# Reading a helix-turn-helix surface: a minibinder case study

The most distinctive residue of this site is a phenylalanine on the target that sits among leucines and is touched by both the binder's opening loop and its first helix. The target is a helix-turn-helix domain-containing protein from Eubacteriales; domains of this fold commonly bind DNA. The binder is a minibinder of 90 residues.

Target sequence: MQPYSDVLSVAEASRFTGYHHNTLTNWCHNGYIRYFEISGGYMIPKSCLLNFLLSPHILDNYRPSKKLVDLAKEFSRQGKSTKKPTAK

Starting binder sequence: SNPDGFTRRERRDYLWFIATNREARRLVREGRVEEARRLIRRAARESPGVRSLARIFVSNVRGYPGPSPSAAVVAALFAEAIREAEAEEQ

Computed backbone of the complex, before any changes:
């Protein structure tokens, strides 16, 4: 049902989205992203992060950060893309 | 392990969906709805992963009050394209 069932640390979510970890932590704390608190930090289910990122609020008012686009292209470059501007 | 916790396919599909969504919304704002439809159809036909992400987007647009007009149109185009792609796979 959910294609993205794993959980992410805030650091992993920050690397994927390109948002600063404080921004992600604030979104979690304010209830926009469901999370778990485990010793050493917050853990964010992938599906919860994706639901938030694909919400009208985010898509209408924010675009993926340049960092997210660049990072995603880097991780996909071995597959198909040749237009990567930066490393992972 | 993956530095951001996503597989290469998941990242490709996410990037593909985001790029398609952004471009389709731009085309719709410019009145170029048929071009947006073609772009959306291609992505949805070619990638089950894009369809999965698009379903999340469509559900979110339907669940929130007041999406932008272009987001509403693009959500409708994605819903149409998902239905068409699934029918073609039958």
């Amino acid at each position: 049902m959910q294609p993205y069932s794993d959980v992410l640390s805030v650091a992993e979510a920050s690397r994927f989205t390109g948002y600063h970890h404080n921004t992600l932590t604030n979104w979690c704390h304010n209830g926009y992203i469901r999370y778990f608190e485990i010793s050493g930090g917050y853990m964010i289910p992938k599906s919860c992060l994706l639901n938030f990122l694909l919400s009208p609020h985010i898509l209408d008012n924010y675009r993926p950060s340049k960092k997210l686009v660049d990072l995603a292209k880097e991780f996909s470059r071995q597959g198909k893309s040749t237009k990567k501007p930066t490393a992972k | 392990s993956n530095p951001d916790g996503f597989t290469r396919r998941e990242r490709r599909d996410y990037l593909w969906f985001i790029a398609t969504n952004r471009e389709a919304r731009r085309l719709v704002r410019e009145g170029r709805v048929e071009e947006a439809r073609r772009l959306i159809r291609r992505a949805a036909r070619e990638s089950p992963g894009v369809r999965s992400l698009a379903r999340i987007f469509v559900s979110n647009v339907r669940g929130y009050p007041g999406p932008s007009p272009s987001a509403a149109v693009v959500a409708a185009l994605f819903a149409e394209a998902i239905r068409e792609a699934e029918a073609e796979e039958q």

That phenylalanine is F16. In the starting model, the binder's D4, F6, R11 and Y14 all packed against it, and F6 and Y14 also reached the target's L50. Charged residues framed this greasy patch: binder E10 paired with target K46, and binder R25 with target D60. Further along, helix 3 of the binder ran past the target's L54 and L59. Both the structures and the binding effects described here were calculated; none was measured.

## The opening loop and the face of helix 1

The first mutant combined P3R in the opening loop, E10I in helix 1 and F57S in helix 3. Together, these substitutions were predicted to reduce affinity for the target greatly, and the template stayed as it was. Before the changes, P3 made a backbone hydrogen bond to target R15, E10 packed on Y4 and formed a salt bridge with K46, and F57 packed on L59. The mutant's placement was too uncertain to read new contacts. Isoleucine cannot pair with a lysine's charge, which may have contributed, but the three effects cannot be separated.

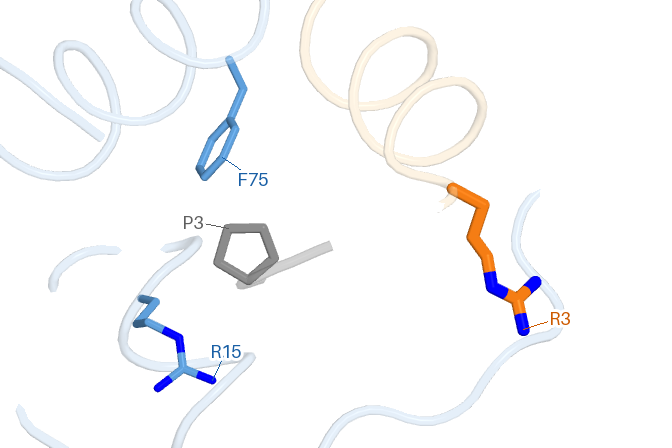
Close-up of P3R, laid onto the earlier design's pose, with target residues R15 and F75; the old side chain is gray, the new one orange and the target blue. In every panel, a dashed line is a polar contact in that particular model; a bond that most other predictions lack is treated as absent in the text.

The next mutant carried E10D and R11V in helix 1 and L53F in helix 3. For this binder, the combination was predicted to hinder binding severely, so the template was kept. E10 had held K46, R11 had packed on F16, and L53 had packed on L50 and L54. Again the model gave no dependable placement. Aspartate keeps the negative charge but is shorter, so a weaker hold on K46 is one possible reason among three changes.

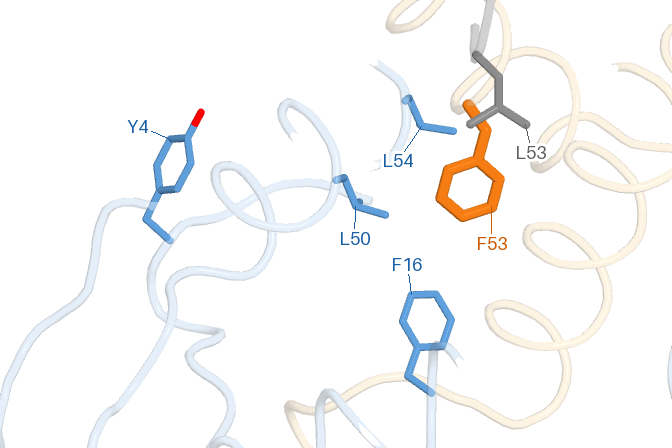
Close-up of L53F with target residues Y4, F16, L50 and L54.

P3E and Y64L, both in loops, came next. The binding call, as modelled, was improved relative to the template, and both changes were carried forward. E3 preserved the backbone hydrogen bond to target R15, and L64 still packed on P56 as the tyrosine had. Y14 gained contact with L54 and I56 with L50, while S68 lost one hydrogen bond to D60. An acidic side chain near the basic R15 may be favorable, though no salt bridge appeared and the two changes were not separated.

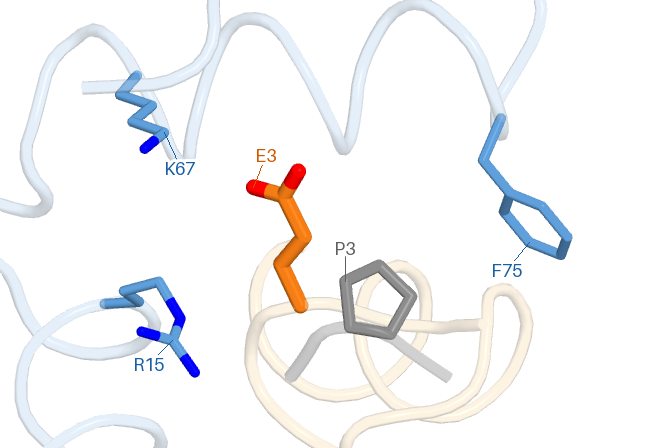
Close-up of P3E with target residues R15, K67 and F75.

A mutant with D4L in the loop and Y14L in helix 1 followed. These substitutions were predicted to reduce affinity for the target by a wide margin, and neither was kept. D4 had packed on R15 and F16, while Y14 had lain against F16, L50, L53, L54 and L68. No trustworthy placement emerged for the mutant. Losing the aromatic ring at position 14 may have mattered, but D4L changed at the same time.

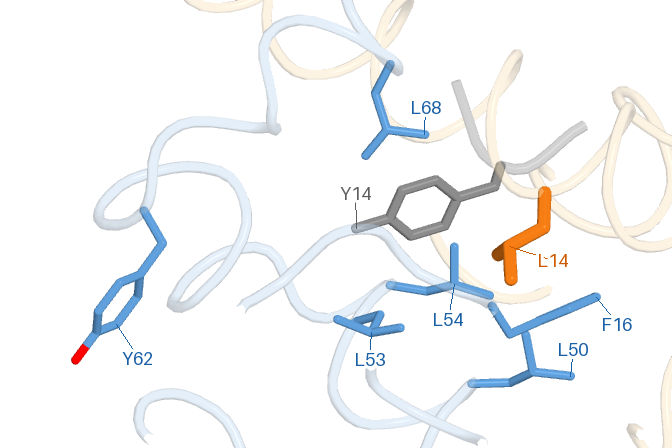
Close-up of Y14L with target residues F16, L50, L53, L54, Y62 and L68.

Position 14 was then changed to another aromatic, Y14F, together with L64Y, which restored the original loop tyrosine. For this binder, the pair was predicted to help binding, and F14 and Y64 entered the template. F14 kept F16, L50, L53 and L68, exchanging L54 for Y62. Y64 packed on S55, P56 and H57, while F57 and V61 lost contact with P56. Phenylalanine keeps the ring without the polar hydroxyl, which probably suits these mostly nonpolar neighbors; how much Y64 added is unknown.

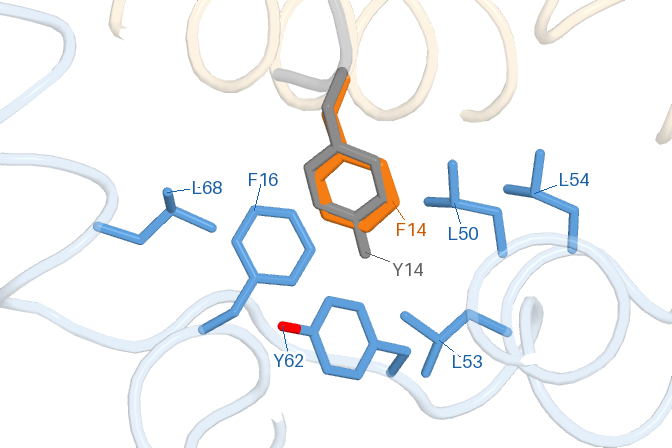
Close-up of Y14F with target residues F16, L50, L53, L54, Y62 and L68.

## The outer side of helix 1 and the nearby loop

The next mutant held R9Q and R12E in helix 1 and S52V in helix 3. The modelled binding call was unchanged relative to the template, which was retained. R9 had no lasting target contact, and neither did Q9. R12 had packed on target F75, a contact that E12 largely gave up. V52 settled against the target's P3 and Y4, but F6 and I56 both lost L50. These gains and losses may simply have offset one another.

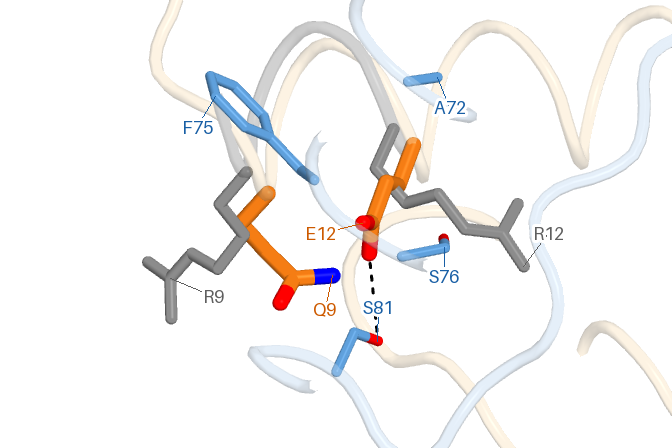
Close-up of R12E and R9Q with target residues A72, F75, S76 and S81.

G5I in the opening loop was combined with R12Q and S52M. The substitutions were predicted to reduce affinity for the target greatly, and the template did not change. I5 kept the backbone hydrogen bond to K46 and added packing on L8, Q12 still met F75, and M52 only grazed L50. However, E3 lost its bond to R15, and D4 lost both R15 and F16. A bulky side chain in place of glycine may have disturbed the loop.

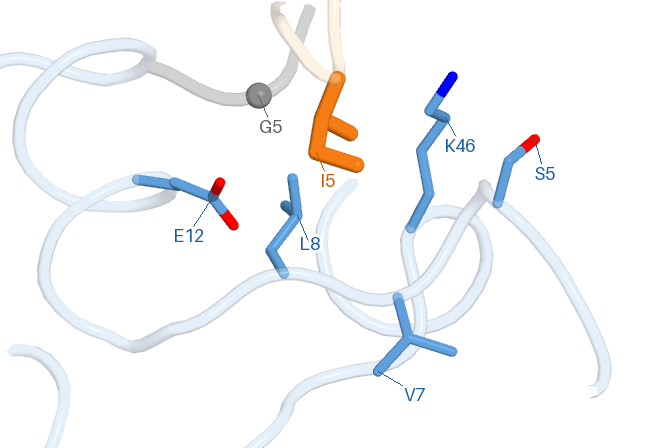
Close-up of G5I with target residues S5, V7, L8, E12 and K46, the old binder laid onto the new pose.

The next mutant brought together F6Q, R8N and F14L. For this binder, the set was predicted to hinder binding strongly, and it was set aside. F6 had packed on L8, F16, K46 and L50, whereas Q6 held nothing steadily. N8 lost R8's contacts with F75 and Q78, and L14 touched only T17 as the whole pose shifted. Replacing two aromatics in a greasy patch plausibly loosened it, although the shares are unknown.

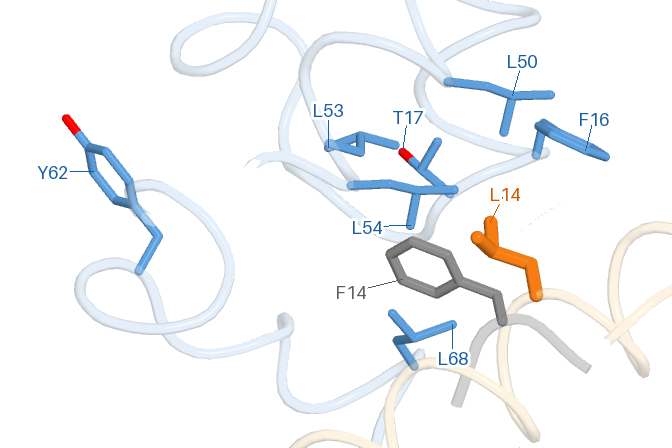
Close-up of F14L with target residues F16, T17, L50, L53, L54, Y62 and L68.

## Helix 1 along the second leucine patch, and helix 4

I18L in helix 1, V61A in helix 3 and A71F in helix 4 were changed together. The predicted binding call was improved relative to the template, and all three were carried forward. I18 had barely met its neighbors, whereas L18 packed on L68 and A72. A71 had been idle; F71 packed on P56, L59 and D60. A61 gave up only a faint touch on P56. The pose also shifted, bringing L15 against L71 and F75 and W16 against F75. The added nonpolar contact probably helped, but no single change can claim the gain.

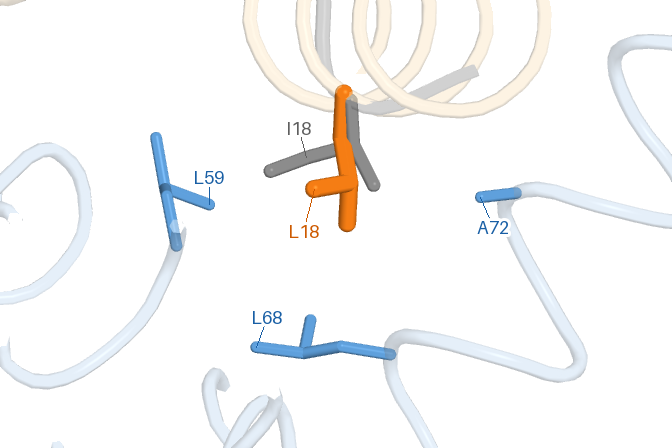
Close-up of I18L with target residues L59, L68 and A72, the old binder laid onto the new pose.

Two of the newer aromatics were then replaced, with F14R and F71N. These substitutions were predicted to reduce affinity for the target greatly, leaving the template intact. R14 kept F16 but lost L50, L53 and L68. N71 gained a hydrogen bond to D60 and stayed on P56, but lost L59. F6 also came away from L49 and L50. A positive charge is a poor match for leucines, a likely part of the cause.

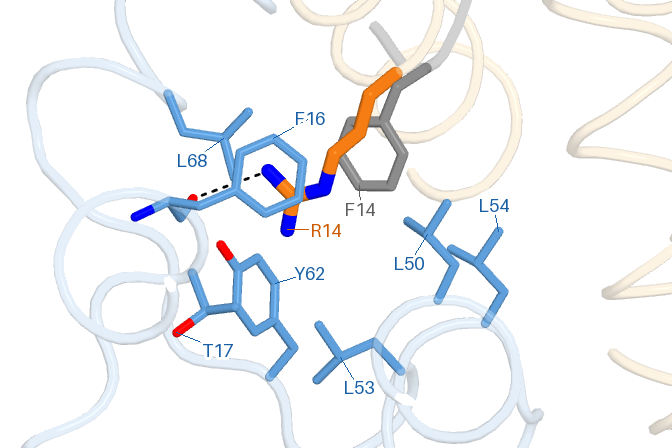
Close-up of F14R with target residues F16, T17, L50, L53, L54, Y62 and L68.

R8I and R11L placed two nonpolar residues on helix 1. For this binder, the pair was predicted to hinder binding badly, and both arginines were kept. I8 gained contact with F75, and L11 held F16 while adding L71. Against that, D4 lost R15 and F16, and W16 lost F75. The local gains do not explain so large a drop.

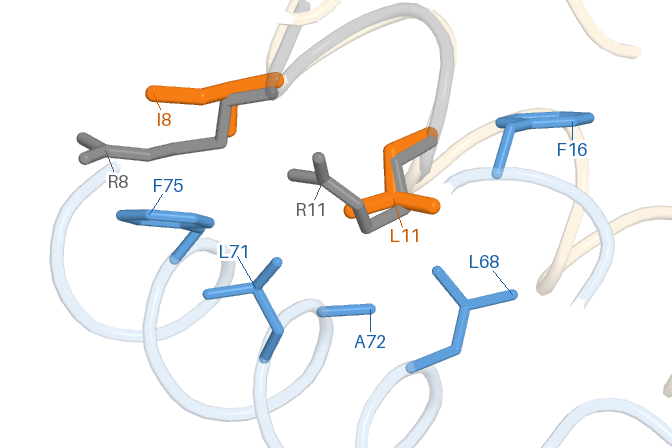
Close-up of R11L and R8I with target residues F16, L68, L71, A72 and F75, the old binder laid onto the new pose.

Further along the same helix, a mutant carried L15E, W16R and L18I. The modelled binding call was weakened relative to the template, which was kept. E15 lost L71 and F75, R16 lost F75, and I18 fell back to grazing L54 instead of packing on L68 and A72. Charged side chains are poorly suited to this nonpolar strip, which may account for much of the loss.

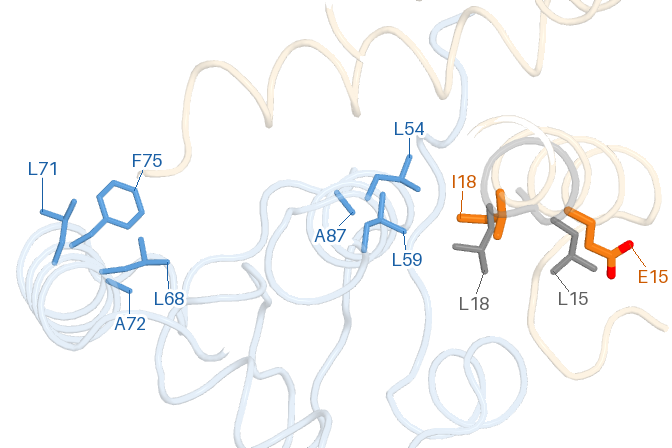
Close-up of L15E and L18I with target residues L54, L59, L68, L71, A72, F75 and A87.

## The helix 3 edge, the loops and the charged rim

G49W in helix 3 was paired with S68A in a loop. The two substitutions were predicted to reduce affinity for the target greatly, and neither was kept. G49 had barely met Y4, while W49 packed on L50. S68 had bonded to D60 through both backbone and side chain, and A68 had no steady contact. Alanine lacks a hydroxyl for hydrogen bonding, a possible contributor, but the large tryptophan arrived alongside it.

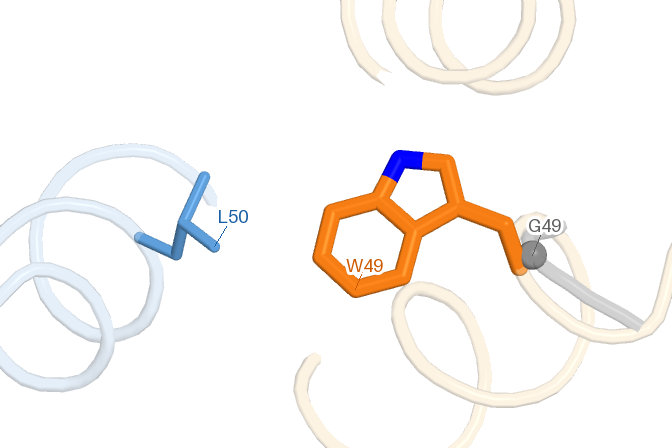
Close-up of G49W with target residue L50, the old binder laid onto the new pose.

G5R and F14L were tried next. For this binder, the pair was predicted to hinder binding severely, so the template stood. R5 kept the backbone bond to K46 and added a salt bridge to E12, a hydrogen bond to the backbone of V7 and packing on L8. Yet E3 lost R15, D4 lost R15 and F16, and L14 kept F16 and L50 but not L53 or L68. New polar contacts evidently did not make up for these losses in the model.

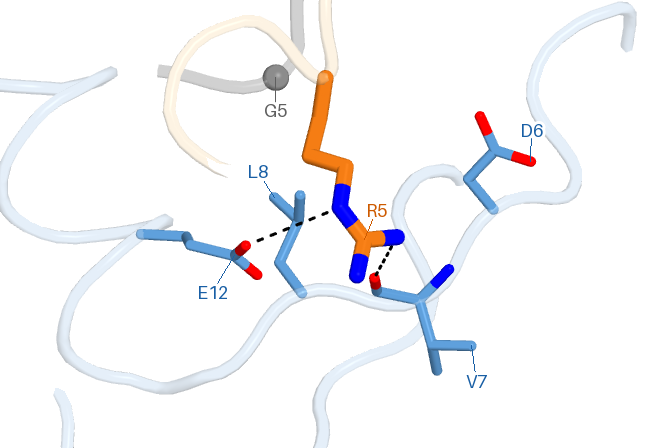
Close-up of G5R with target residues D6, V7, L8 and E12.

The next mutant carried G5Y in the loop with E10M and R29Q in helix 1. The predicted binding call was much weakened relative to the template, and all three changes were dropped. G5 had bonded to K46 through its backbone, and E10 had paired with K46 despite lying near the like-charged D6; R29 had touched nothing steadily. The mutant's placement was unreliable. Methionine has no charge to offer K46, which may be part of the reason.

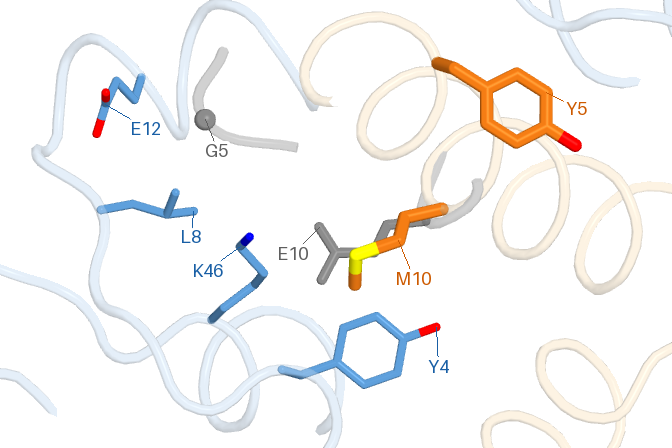
Close-up of E10M and G5Y with target residues Y4, L8, E12 and K46, laid onto the earlier design's pose.

D4V and Y64R changed two loops together. They were predicted to reduce affinity for the target by a large margin, and the template was unchanged. V4 moved to E12, leaving R15 and F16, while R64 still packed on P56. E10 lost Y4, and L18 lost L68 and A72. Valine cannot offer aspartate's charge to R15, a possible factor that the accompanying Y64R leaves unproven.

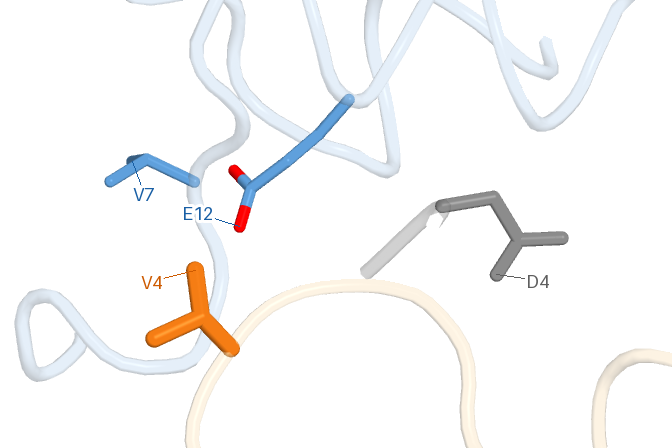
Close-up of D4V with target residues V7 and E12, the old binder laid onto the new pose.

E10R in helix 1 was joined by E46D in helix 2. For this binder, the pair was predicted to hinder binding strongly, and the original glutamates remained. E10 had held K46, while the binder's own E46 had no steady target contact. No reliable placement was found. Arginine would set a positive charge near a positive lysine, the likeliest problem here.

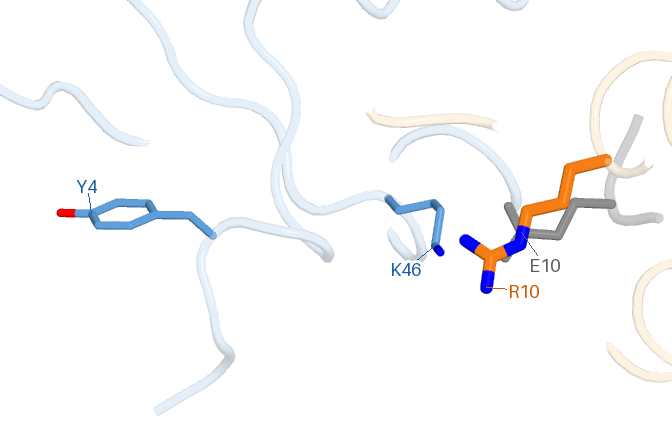
Close-up of E10R with target residues Y4 and K46.

D13I in helix 1 and F57W in helix 3 followed. The modelled binding call was weakened relative to the template, so both were refused. D13 had only brushed Y4, and I13 had no steady contact. W57 kept L59 and even added L54, while L53 lost Y4. The contacts do not clearly explain the result; the larger ring at 57 brought no visible benefit.

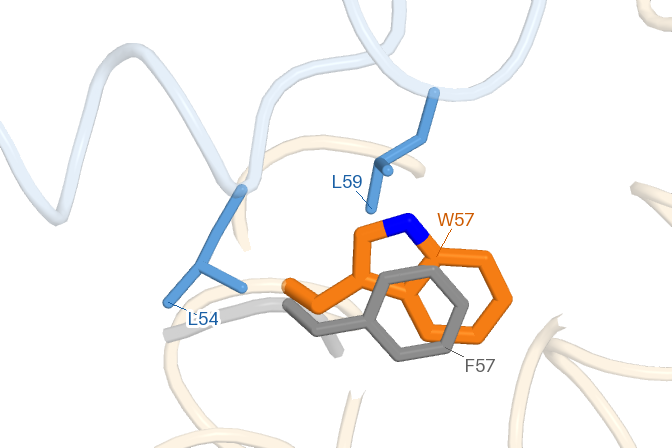
Close-up of F57W with target residues L54 and L59.

The last mutant combined E3R and G5A in the opening loop. The substitutions were predicted to reduce affinity for the target, and the template was retained. R3 lost the backbone bond to R15 and merely grazed E12. A5 kept its bond to K46 and gained L8, but D4 lost R15 and F16, and E10 lost Y4. Placing an arginine near R15 may have been unfavorable, though even the small G5A change could have contributed.

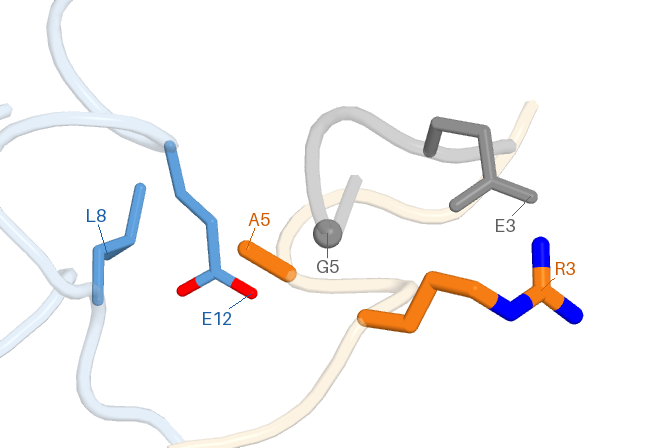
Close-up of E3R and G5A with target residues L8 and E12, the old binder laid onto the new pose.

## What this target wants from a binder

The overall best design was the mutant that introduced L18, A61 and F71. With E3 and F14 from earlier rounds, it differed from the start at five positions and was predicted to bind far better.

Final binder sequence: SNEDGFTRRERRDFLWFLATNREARRLVREGRVEEARRLIRRAARESPGVRSLARIFVSNARGYPGPSPSFAVVAALFAEAIREAEAEEQ

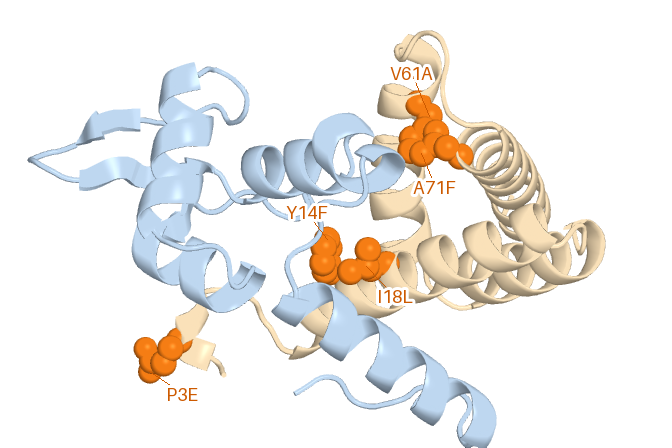
The whole final complex, with the target pale blue, the binder pale orange and the side chains that differ from the start shown as orange spheres.

The predictions favor an aromatic, nonpolar residue at binder position 14, facing the target's F16, L50, L53 and L68. Phenylalanine did well there; leucine and arginine appeared only in mutants that fared far worse, always with other changes. F6 serves the same patch, and its one replacement, by glutamine, came in a similarly poor combination.

At position 10, the predictions favor glutamate opposite K46. Aspartate, isoleucine, methionine and arginine all accompanied large losses, though never alone. The opening loop seems to want glycine at 5: isoleucine, arginine, tyrosine and alanine each came with a loss, and wherever the pose could be read, D4 had left R15 and F16. Aspartate at 4 and glutamate at 3 are the safer choices, with arginine at 3 best avoided.

Along the target's L68, L71, A72 and F75, nonpolar L15, W16 and L18 are favored over charge. F71 adds a useful nonpolar contact with P56 and L59, F57 looks preferable to serine or tryptophan, and S68 is worth keeping for D60. Arginine at 11 also seems worth keeping, for reasons the contacts leave unclear. Position 12 tolerated glutamate in one neutral combination, so it may be freer to vary. Because changes arrived in groups, these are leanings to test one at a time, not settled rules.